The binder, an antibody Fv, covered a mostly helical surface of a DNA polymerase beta-like N-terminal domain-containing protein from Dehalococcoidia. This surface took in short adjoining loops and mixed acidic and basic side chains with threonines and aliphatic residues. Every structure and outcome described here came from computational prediction, and none was measured in a laboratory.

Target sequence: MENAAVAQVFRDLADVLERKKENPFKIRSYRRAAETIEVLPVQLEQVVSEGRLRELPGVGEAIARKITEILTTGRLQKLEELRAEMSGK

Starting design: VH: EVQLVESGGGVVQPGGSLRLSCVASGFTVSDSHMNWVRQAPGKGLEWVAFVAANRNLKYYAESVRGRFTISRDDSKNTVFLQMDSLRPEDTAIYYCAKSEKIPSPGSIHLLIDHWGQGTLVTVSS VL: QSALTQPASVSGSPGQSITISCTGTTSDDELSDHASWYQQHPGKAPKAIIFDVSKRPSGISNRFSGSKFGNTASLTISGLQAEDEADYYCAANETIPKQLFGGGTKVTVL

Co-folded model of the target and the binder:
């Protein structure tokens, strides 16, 4: 999966949370993670394999877990749940 | 029938190296998530390493990162574990294991659905 | 670091039901932890018996059932039989694809 595609998942997550008027600090952290990922000069898969994911600016433990989920499965369960809630409301 | 057969275990001194092999049949290794899981004598299960289906995504337990390398040879339908700088605490039965490719809807859990019979690695003087 | 806590042993008489608990601690409450359970007879490889909290792989007896309440997963073995004497491990993903195993529970059939 390309870095830009992973970055877009975090932007989509931030956008859904913003529509739901969720915690602004969390929304900003996801957008910062997207910026870091998009400009990364190496593939995220390489960074993960070297155990350096948390060394990236704006990538803490929670964001690192989401990155490995996206790279492994091709999707983010939290985003799918939030989108389903938006459709049901 | 899915089968996983490990080999390459043995006795080695601390600081030594071994390469484990896992030959798969009944499925294509490159299309599956593959794992190594170990069990020290009289102890529980410990996940060690992972390589993703159809890509070079690899993940390691912190206890082995930098010393162990998972890889596969798709032409031989085989997974490897290269173990370097071995320590006495690496003594265990090493199982090759297959995970589901994607979780069930609503889940983030990747089931380990098939296990090999294991190969014994002993690290001692 | 997160840990999955299981009792060291559980025993029961033939025909009874027993339950094994697996209590986890997670550092990220946004994750949906769906536990799996593995059975291991002495000298044998583990075998999956429960996944996604309560689902059984093909070929696994309906005497094995799973449930979840809060951060505790439970494995119930009904109609306990001699062949159920084994070690049982719960597992969860703390982070995909990383597996976290419980310490294991020895089941003894009296």
């Amino acid at each position: 999966m390309e870095n830009a595609a992973v970055a877009q998942v975090f932007r989509d997550l931030a956008d859904v949370l913003e529509r739901k008027k969720e915690n602004p600090f969390k929304i900003r952290s996801y957008r910062r993670a997207a910026e870091t990922i998009e400009v990364l000069p190496v593939q995220l898969e390489q960074v993960v394999s070297e155990g350096r994911l948390r060394e990236l600016p704006g990538v803490g433990e929670a964001i690192a877990r989401k990155i490995t989920e996206i790279l492994t499965t091709g999707r983010l369960q939290k985003l799918e749940e939030l989108r389903a809630e938006m459709s049901g409301k | 029938e899915v089968q996983l057969v490990e080999s390459g275990g043995g006795v080695v001194q601390p600081g030594g190296s071994l390469r484990l092999s896992c030959v798969a049949s009944g499925f294509t290794v490159s299309d599956s998530h593959m794992n190594w899981v170990r069990q020290a004598p009289g102890k529980g299960l410990e996940w060690v390493a992972f390589v993703a289906a159809n890509r070079n995504l690899k993940y390691y337990a912190e206890s082995v990162r930098g010393r162990f390398t998972i890889s596969r040879d798709d032409s031989k339908n085989t997974v490897f574990l290269q173990m370097d700088s071995l320590r006495p605490e690496d003594t265990a039965i090493y199982y090759c294991a297959k995970s589901e490719k994607i979780p069930s809807p609503g889940s983030i859990h990747l089931l380990i659905d098939h296990w090999g019979q294991g190969t014994l690695v002993t690290v001692s003087s | 670091q997160s840990a999955l806590t299981q009792p060291a042993s559980v025993s029961g008489s033939p025909g009874q039901s027993i339950t094994i608990s697996c209590t986890g601690t997670t550092s990220d409450d946004e994750l949906s932890d769906h536990a799996s359970w593995y059975q291991q007879h002495p000298g044998k490889a583990p075998k999956a018996i429960i996944f996604d909290v309560s689902k059984r792989p093909s070929g696994i007896s309906n005497r094995f059932s799973g449930s979840k309440f809060g951060n505790t997963a439970s494995l119930t073995i009904s109609g306990l039989q001699a062949e159920d004497e084994a070690d049982y491990y719960c597992a969860a993903n703390e982070t995909i694809p990383k597996q976290l195993f419980g310490g294991g529970t020895k089941v003894t059939v009296l």

Residues are numbered sequentially along each chain, without an antibody numbering scheme. In the starting model, heavy CDR-H2 lay against target Glu45, Val48, Leu71 and Thr72, and CDR-H3 reached target Glu69, Thr73, Arg75 and Gln77. Light CDR-L3 ran along the target helix from Arg65 to Thr73, while light Asp28 and Glu30 of CDR-L1 formed salt bridges with target Arg65 and Lys66, respectively.

When heavy L110T was modeled, the complex with the target was destabilized relative to the starting design. Heavy Leu110, in CDR-H3, had only grazed target Thr72, and the threonine variant could not be placed on the target with confidence. So slight a contact did not explain the loss, although the larger, nonpolar leucine may have supported the shape of the loop.

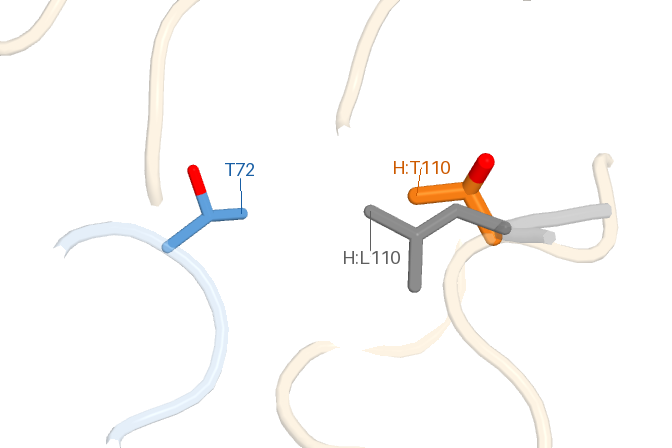
Heavy L110T beside target Thr72, with the old side chain in gray, the new one in orange and the target in blue. In every panel, a dashed line is a polar contact in that particular model; only those that persist from model to model count as bonds in the text.

In comparison to the starting design, the binder carrying heavy R55T/L57G and light E94F showed a large loss of predicted affinity. In CDR-H2, heavy Arg55 had formed a salt bridge with target Glu45 and a hydrogen bond to the backbone of target Leu71, while heavy Leu57 had rested on target Glu45, Val48 and Leu71. Light Glu94, in CDR-L3, had made only marginal contact with target Arg65. No reliable binding geometry emerged for the variant. Threonine lacks the reach and charge of arginine, and glycine offers no side chain for packing, but the loss could not be assigned to any one replacement.

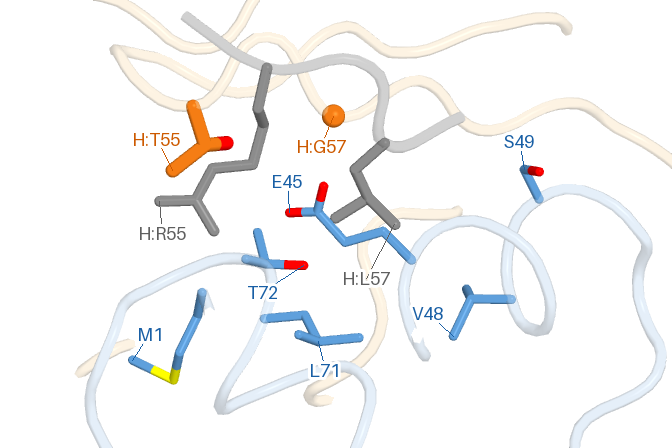
Heavy R55T/L57G with target Glu45, Val48, Ser49, Leu71 and Thr72.

Against the target, the variant with heavy N56R and light I96L/P97L was predicted to perform worse than the starting design. Light Ile96, in CDR-L3, had hydrogen bonded through its backbone to target Thr68 and packed against target Glu69, Thr72 and Thr73. Heavy Asn56 and light Pro97 had merely brushed target Ser49 and Thr72, respectively. The variant's position on the target was uncertain. Altered branching and the loss of a rigid proline could have reshaped CDR-L3, though this design did not separate those effects from that of the added arginine.

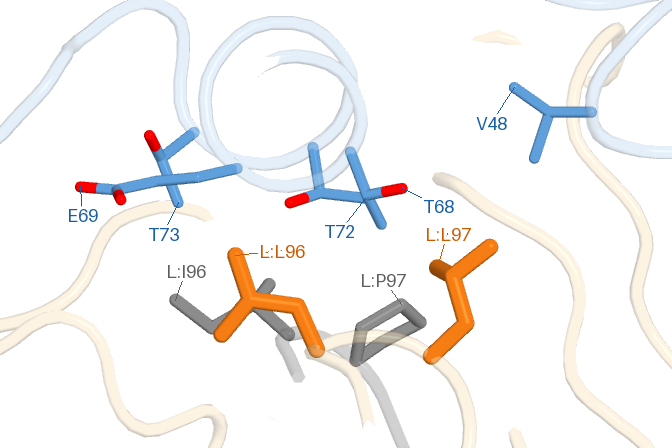
Light I96L/P97L with target Val48, Thr68, Glu69, Thr72 and Thr73.

Binding was evaluated for heavy I102F, which was predicted to hurt it. Heavy Ile102, in CDR-H3, had no persistent contact with the target, yet the phenylalanine variant yielded no dependable model of the complex. The contacts gave no reason for this, and a poor fit of the aromatic ring within the loop was only a possibility.

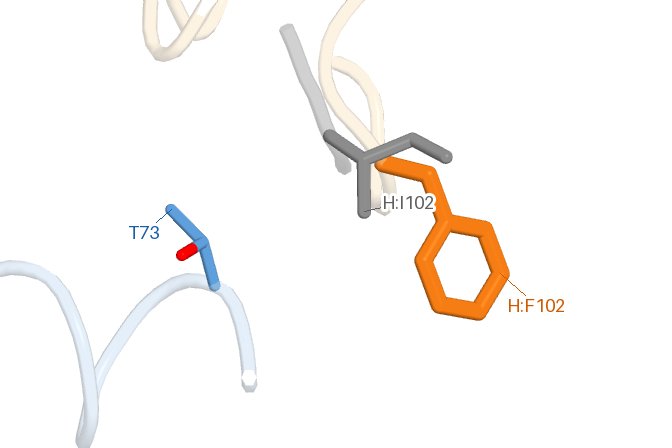
Heavy I102F near target Thr73.

Variant heavy K101E behaved in the prediction as an improved binder and became the best design so far. Heavy Lys101, in CDR-H3, had made no lasting target contact, whereas the glutamate packed against target Thr73 and formed a salt bridge with target Arg75. The charge reversal probably turned an unfavorable approach to that arginine into an attraction. Other contacts shifted as well. The backbone of heavy Gly106 gained a hydrogen bond to target Glu81, heavy Ile108 reached target Thr73, and heavy framework residue Arg65 met target Glu50. Heavy Tyr59 lost its contact with target Thr68, and heavy Pro103 no longer lay against target Thr73.

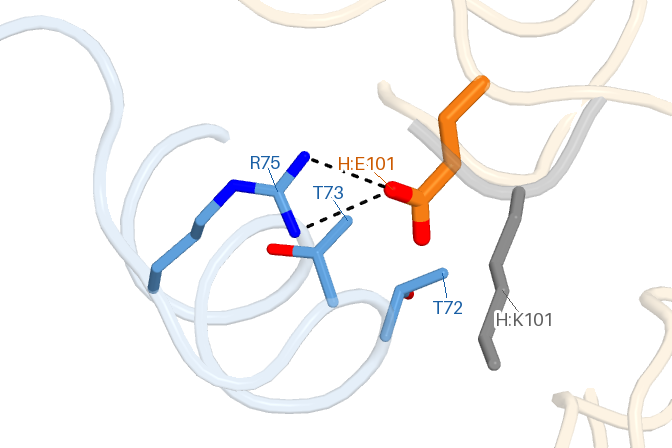
Heavy K101E with target Thr72, Thr73 and Arg75, with the old binder laid onto the new pose.

Heavy S104T, added to the K101E design, had essentially no effect on predicted binding and was not kept. Serine and threonine at this CDR-H3 position both skimmed target Gln77 and Glu81. The extra methyl group apparently found nothing to pack against.

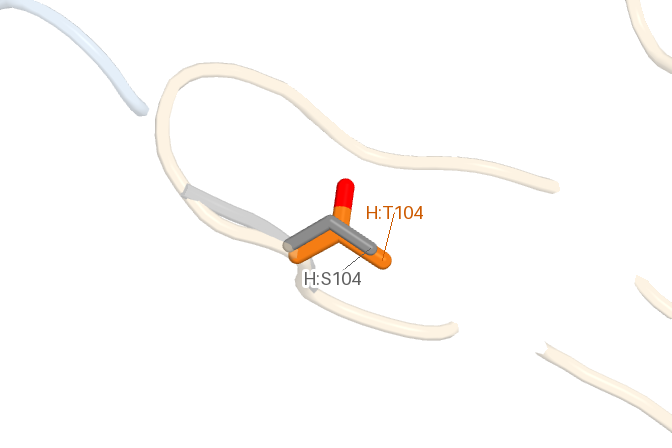
Close-up of heavy S104T, with no target residue near enough to be drawn.

When heavy R55V was modeled, the complex was less stable than that of the best design so far. In the K101E design, heavy Arg55 had hydrogen bonded to the backbone of target Leu71 and Thr72, and valine kept no consistent target contact. Backbone carbonyls at the end of a helix are good acceptors for a guanidinium group, and a short hydrocarbon side chain has no donor to offer them.

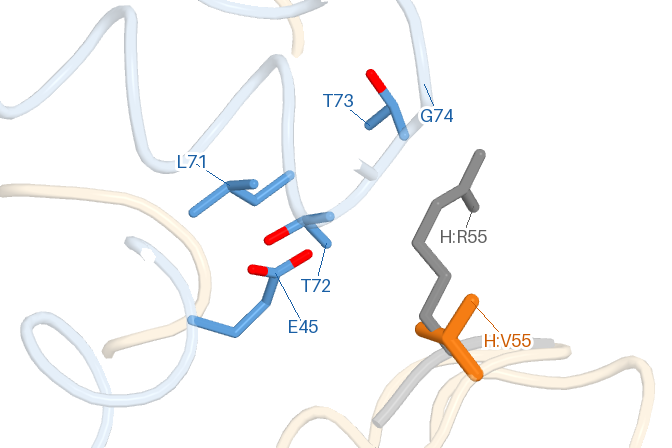
Heavy R55V with target Glu45, Leu71, Thr72, Thr73 and Gly74.

In comparison to the best design so far, the binder carrying heavy L57H/I108Y and light E94D showed a steep drop in computed affinity. Heavy Leu57 had packed against target Val48, Leu71 and Thr72, and heavy Ile108 against target Glu69, Thr73, Arg75 and Gln77. Light Glu94 had sat near the like charge of target Glu61. The prediction did not settle on a trustworthy arrangement for the variant. Placing more polar rings at these aliphatic packing positions was a plausible cause, but the individual contributions were unresolved.

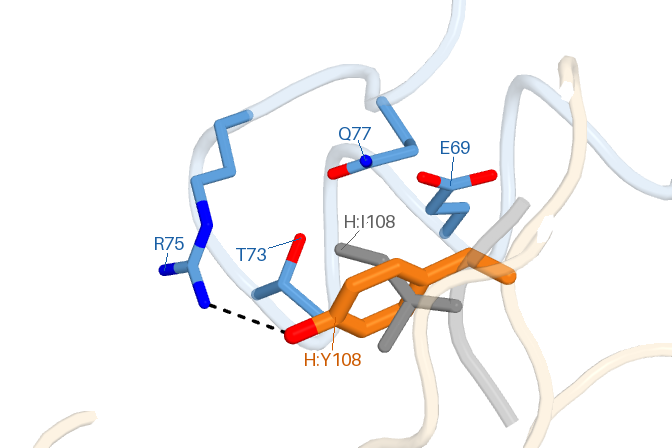
Heavy I108Y with target Glu69, Thr73, Arg75 and Gln77.

Against the target, the variant with heavy S104T and light E94D/T95M was predicted to perform better than the best design so far, and all three replacements were carried forward. Where light Glu94 had been notable only for its proximity to target Glu61, aspartate formed both a salt bridge and a backbone hydrogen bond with target Arg65. Light Met95 kept the threonine's contacts with target Arg65 and Thr68 and extended to target Ala64, as suits a longer, flexible, nonpolar side chain. Heavy Thr104 again only skimmed target Gln77 and Glu81. Since S104T alone had been neutral, the gain probably came from the light-chain pair, although neither member was tested separately.

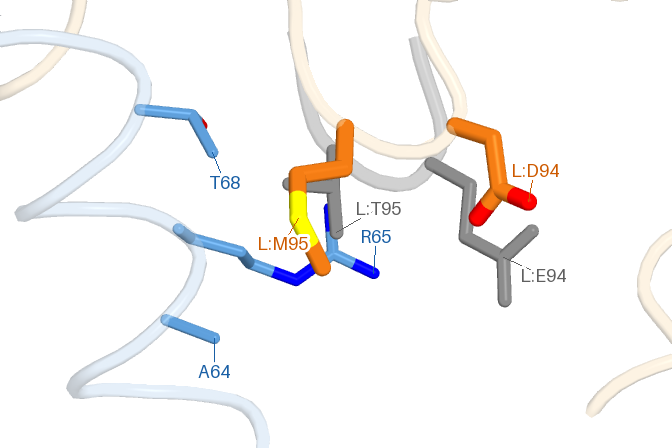
Light E94D/T95M with target Ala64, Arg65 and Thr68.

Binding was evaluated for light S32G, which helped it in the prediction, and this variant became the best design so far. Neither serine nor glycine at this CDR-L1 position held a steady contact with the target, so the contacts did not account for the gain. Glycine permits more backbone conformations and may have eased the fit of the loop that carried light Asp28 and Glu30.

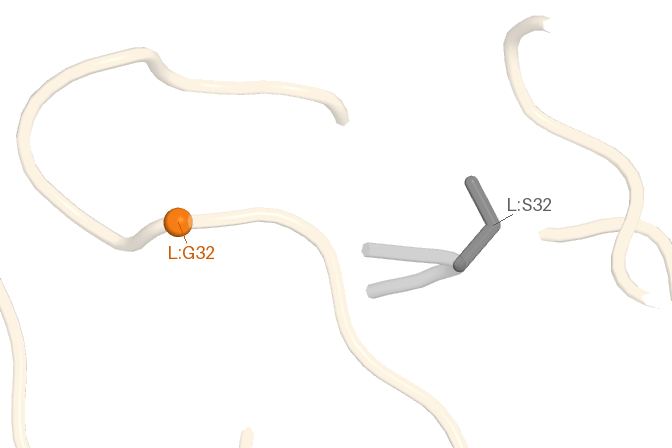
Light S32G with the old binder laid onto the new pose and no target residue near enough to be drawn.

Variant light I96L behaved in the model as a compromised binder relative to the best design so far. Leucine preserved the backbone hydrogen bond to target Thr68 and the packing against target Glu69, but it leaned on Thr68 and gave up the isoleucine's contact with target Thr72. Because the two side chains are isomers, the result suggested that the position of the branch mattered here.

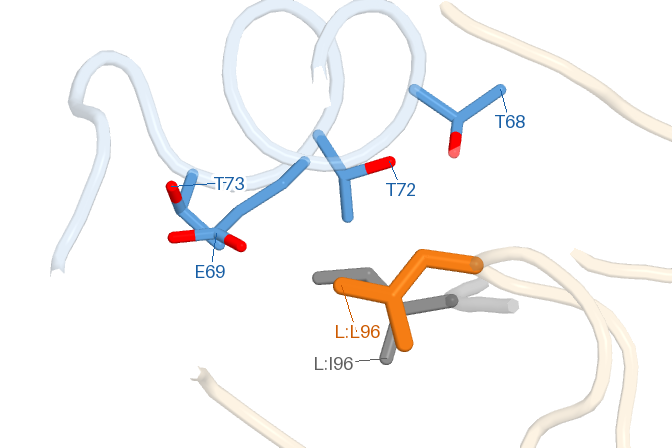
Light I96L with target Thr68, Glu69, Thr72 and Thr73.

The predicted effect of heavy G106W on binding was strongly unfavorable. The backbone of heavy Gly106, in CDR-H3, had hydrogen bonded to target Glu81. Tryptophan lost that bond and made only glancing contact with target Gln77 and Lys78. The bulky indole probably prevented the close approach, or the backbone conformation, that glycine had allowed.

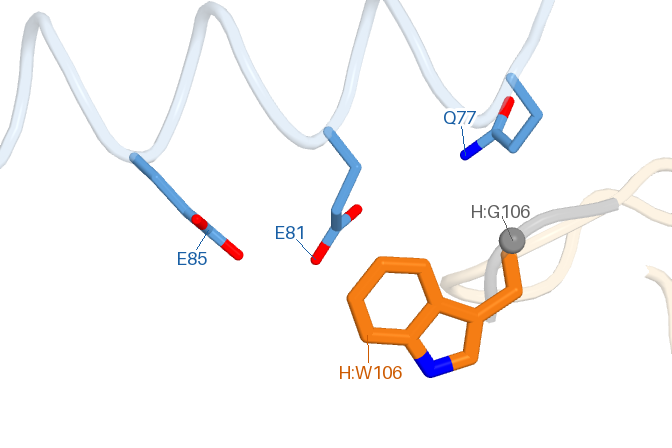
Heavy G106W with target Gln77, Glu81 and Glu85.

When heavy T104S was modeled, the complex was essentially unaffected, and threonine stayed in place. The restored serine made the same faint contacts with target Gln77 and Glu81. This supported the inference that the earlier three-replacement gain had arisen in the light chain.

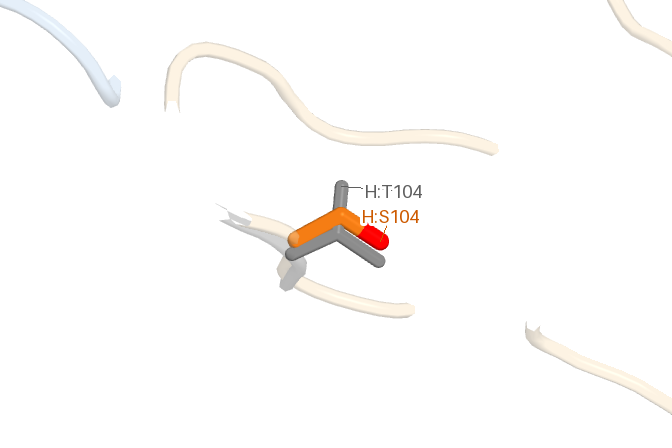
Close-up of heavy T104S, with no target residue within drawing range.

In comparison to the best design so far, the binder carrying light D29V showed no appreciable change in predicted affinity and was not adopted. Neither residue engaged the target consistently. Although this CDR-L1 position lay between two salt-bridging acids, its own charge appeared dispensable.

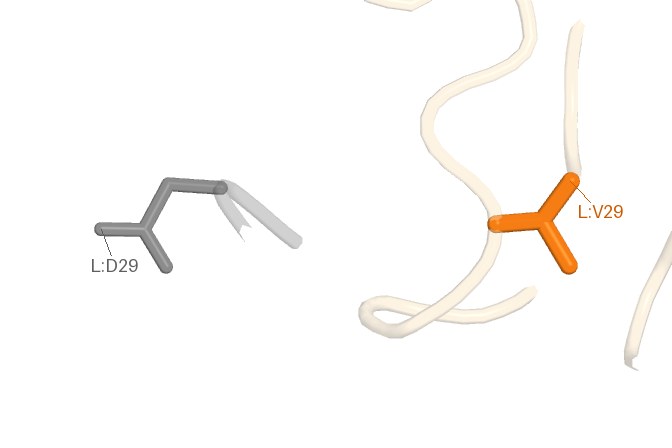
Light D29V with the old binder laid onto the new pose and no target residue within drawing range.

Against the target, the heavy I108L variant was predicted to perform worse than the best design so far. Leucine retained the packing against target Glu69 and Thr73 but lost the isoleucine's contacts with target Arg75 and Gln77. As at light position 96, the beta-branched side chain seemed to match the surface better than its isomer.

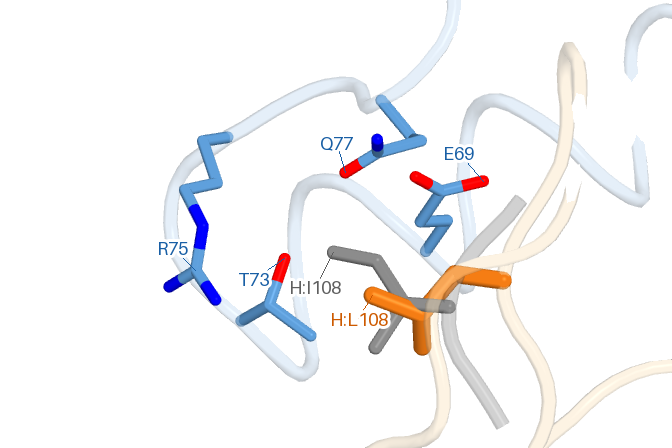
Heavy I108L with target Glu69, Thr73, Arg75 and Gln77.

Binding was evaluated for heavy S30G/R55K with light I96L, which together were predicted to hurt it severely. Heavy position 30, in CDR-H1, had no stable target contact before or after. Heavy Arg55 had by then been packing against target Thr73 and hydrogen bonding to its backbone, whereas lysine bonded to the backbone of target Leu71. Light Leu96 again lost target Thr72, and the unchanged heavy Leu57 lost target Val48 and Thr72. The drop exceeded that for I96L alone, which suggested an added cost from the heavy-chain replacements without showing which was responsible.

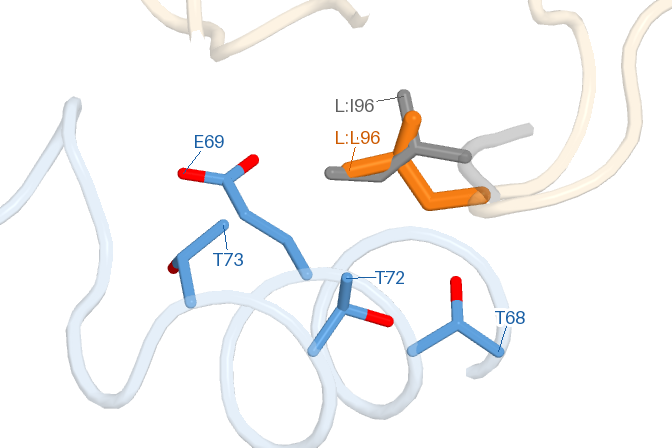
Light I96L, from the design that also carried heavy S30G/R55K, with target Thr68, Glu69, Thr72 and Thr73.

The best design overall carried heavy K101E/S104T and light S32G/E94D/T95M. It was predicted to bind far better than the starting design, and its modeled interface was of moderate confidence.

Final design: VH: EVQLVESGGGVVQPGGSLRLSCVASGFTVSDSHMNWVRQAPGKGLEWVAFVAANRNLKYYAESVRGRFTISRDDSKNTVFLQMDSLRPEDTAIYYCAKSEEIPTPGSIHLLIDHWGQGTLVTVSS VL: QSALTQPASVSGSPGQSITISCTGTTSDDELGDHASWYQQHPGKAPKAIIFDVSKRPSGISNRFSGSKFGNTASLTISGLQAEDEADYYCAANDMIPKQLFGGGTKVTVL

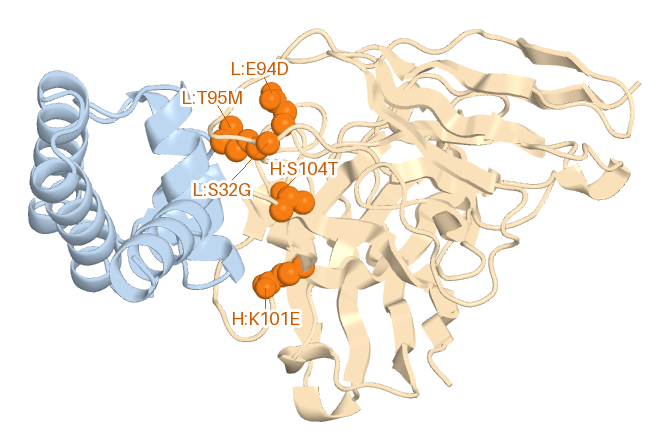
The whole final complex, with the target in pale blue, the binder in pale orange and the side chains that differ from the start as orange spheres.

Taken together, the predictions favored a binder that packed closely along the target helix from Ala64 to Thr73 and met the basic residues around it with acids. Heavy Glu101 paired with target Arg75, light Asp28 and Asp94 with target Arg65, and light Glu30 with target Lys26 and Lys66, although light Asp94 remained near the like charge of target Glu61. The packing favored isoleucine at light 96 and heavy 108. It also involved heavy Leu57 against target Val48, Leu71 and Thr72, heavy His33 and Phe50 against target Thr72, heavy Tyr59 against target Val48, and light Met95 against target Ala64, Arg65 and Thr68. A long hydrogen-bond donor, arginine, was favored at heavy 55, and glycine at heavy 106 and light 32. Heavy 104 accepted serine or threonine, and light 29 accepted aspartate or valine. The predictions disfavored leucine in place of either packing isoleucine, a short side chain at heavy 55, lysine at heavy 101, threonine at heavy 110, and bulky aromatics at heavy 102 or 106.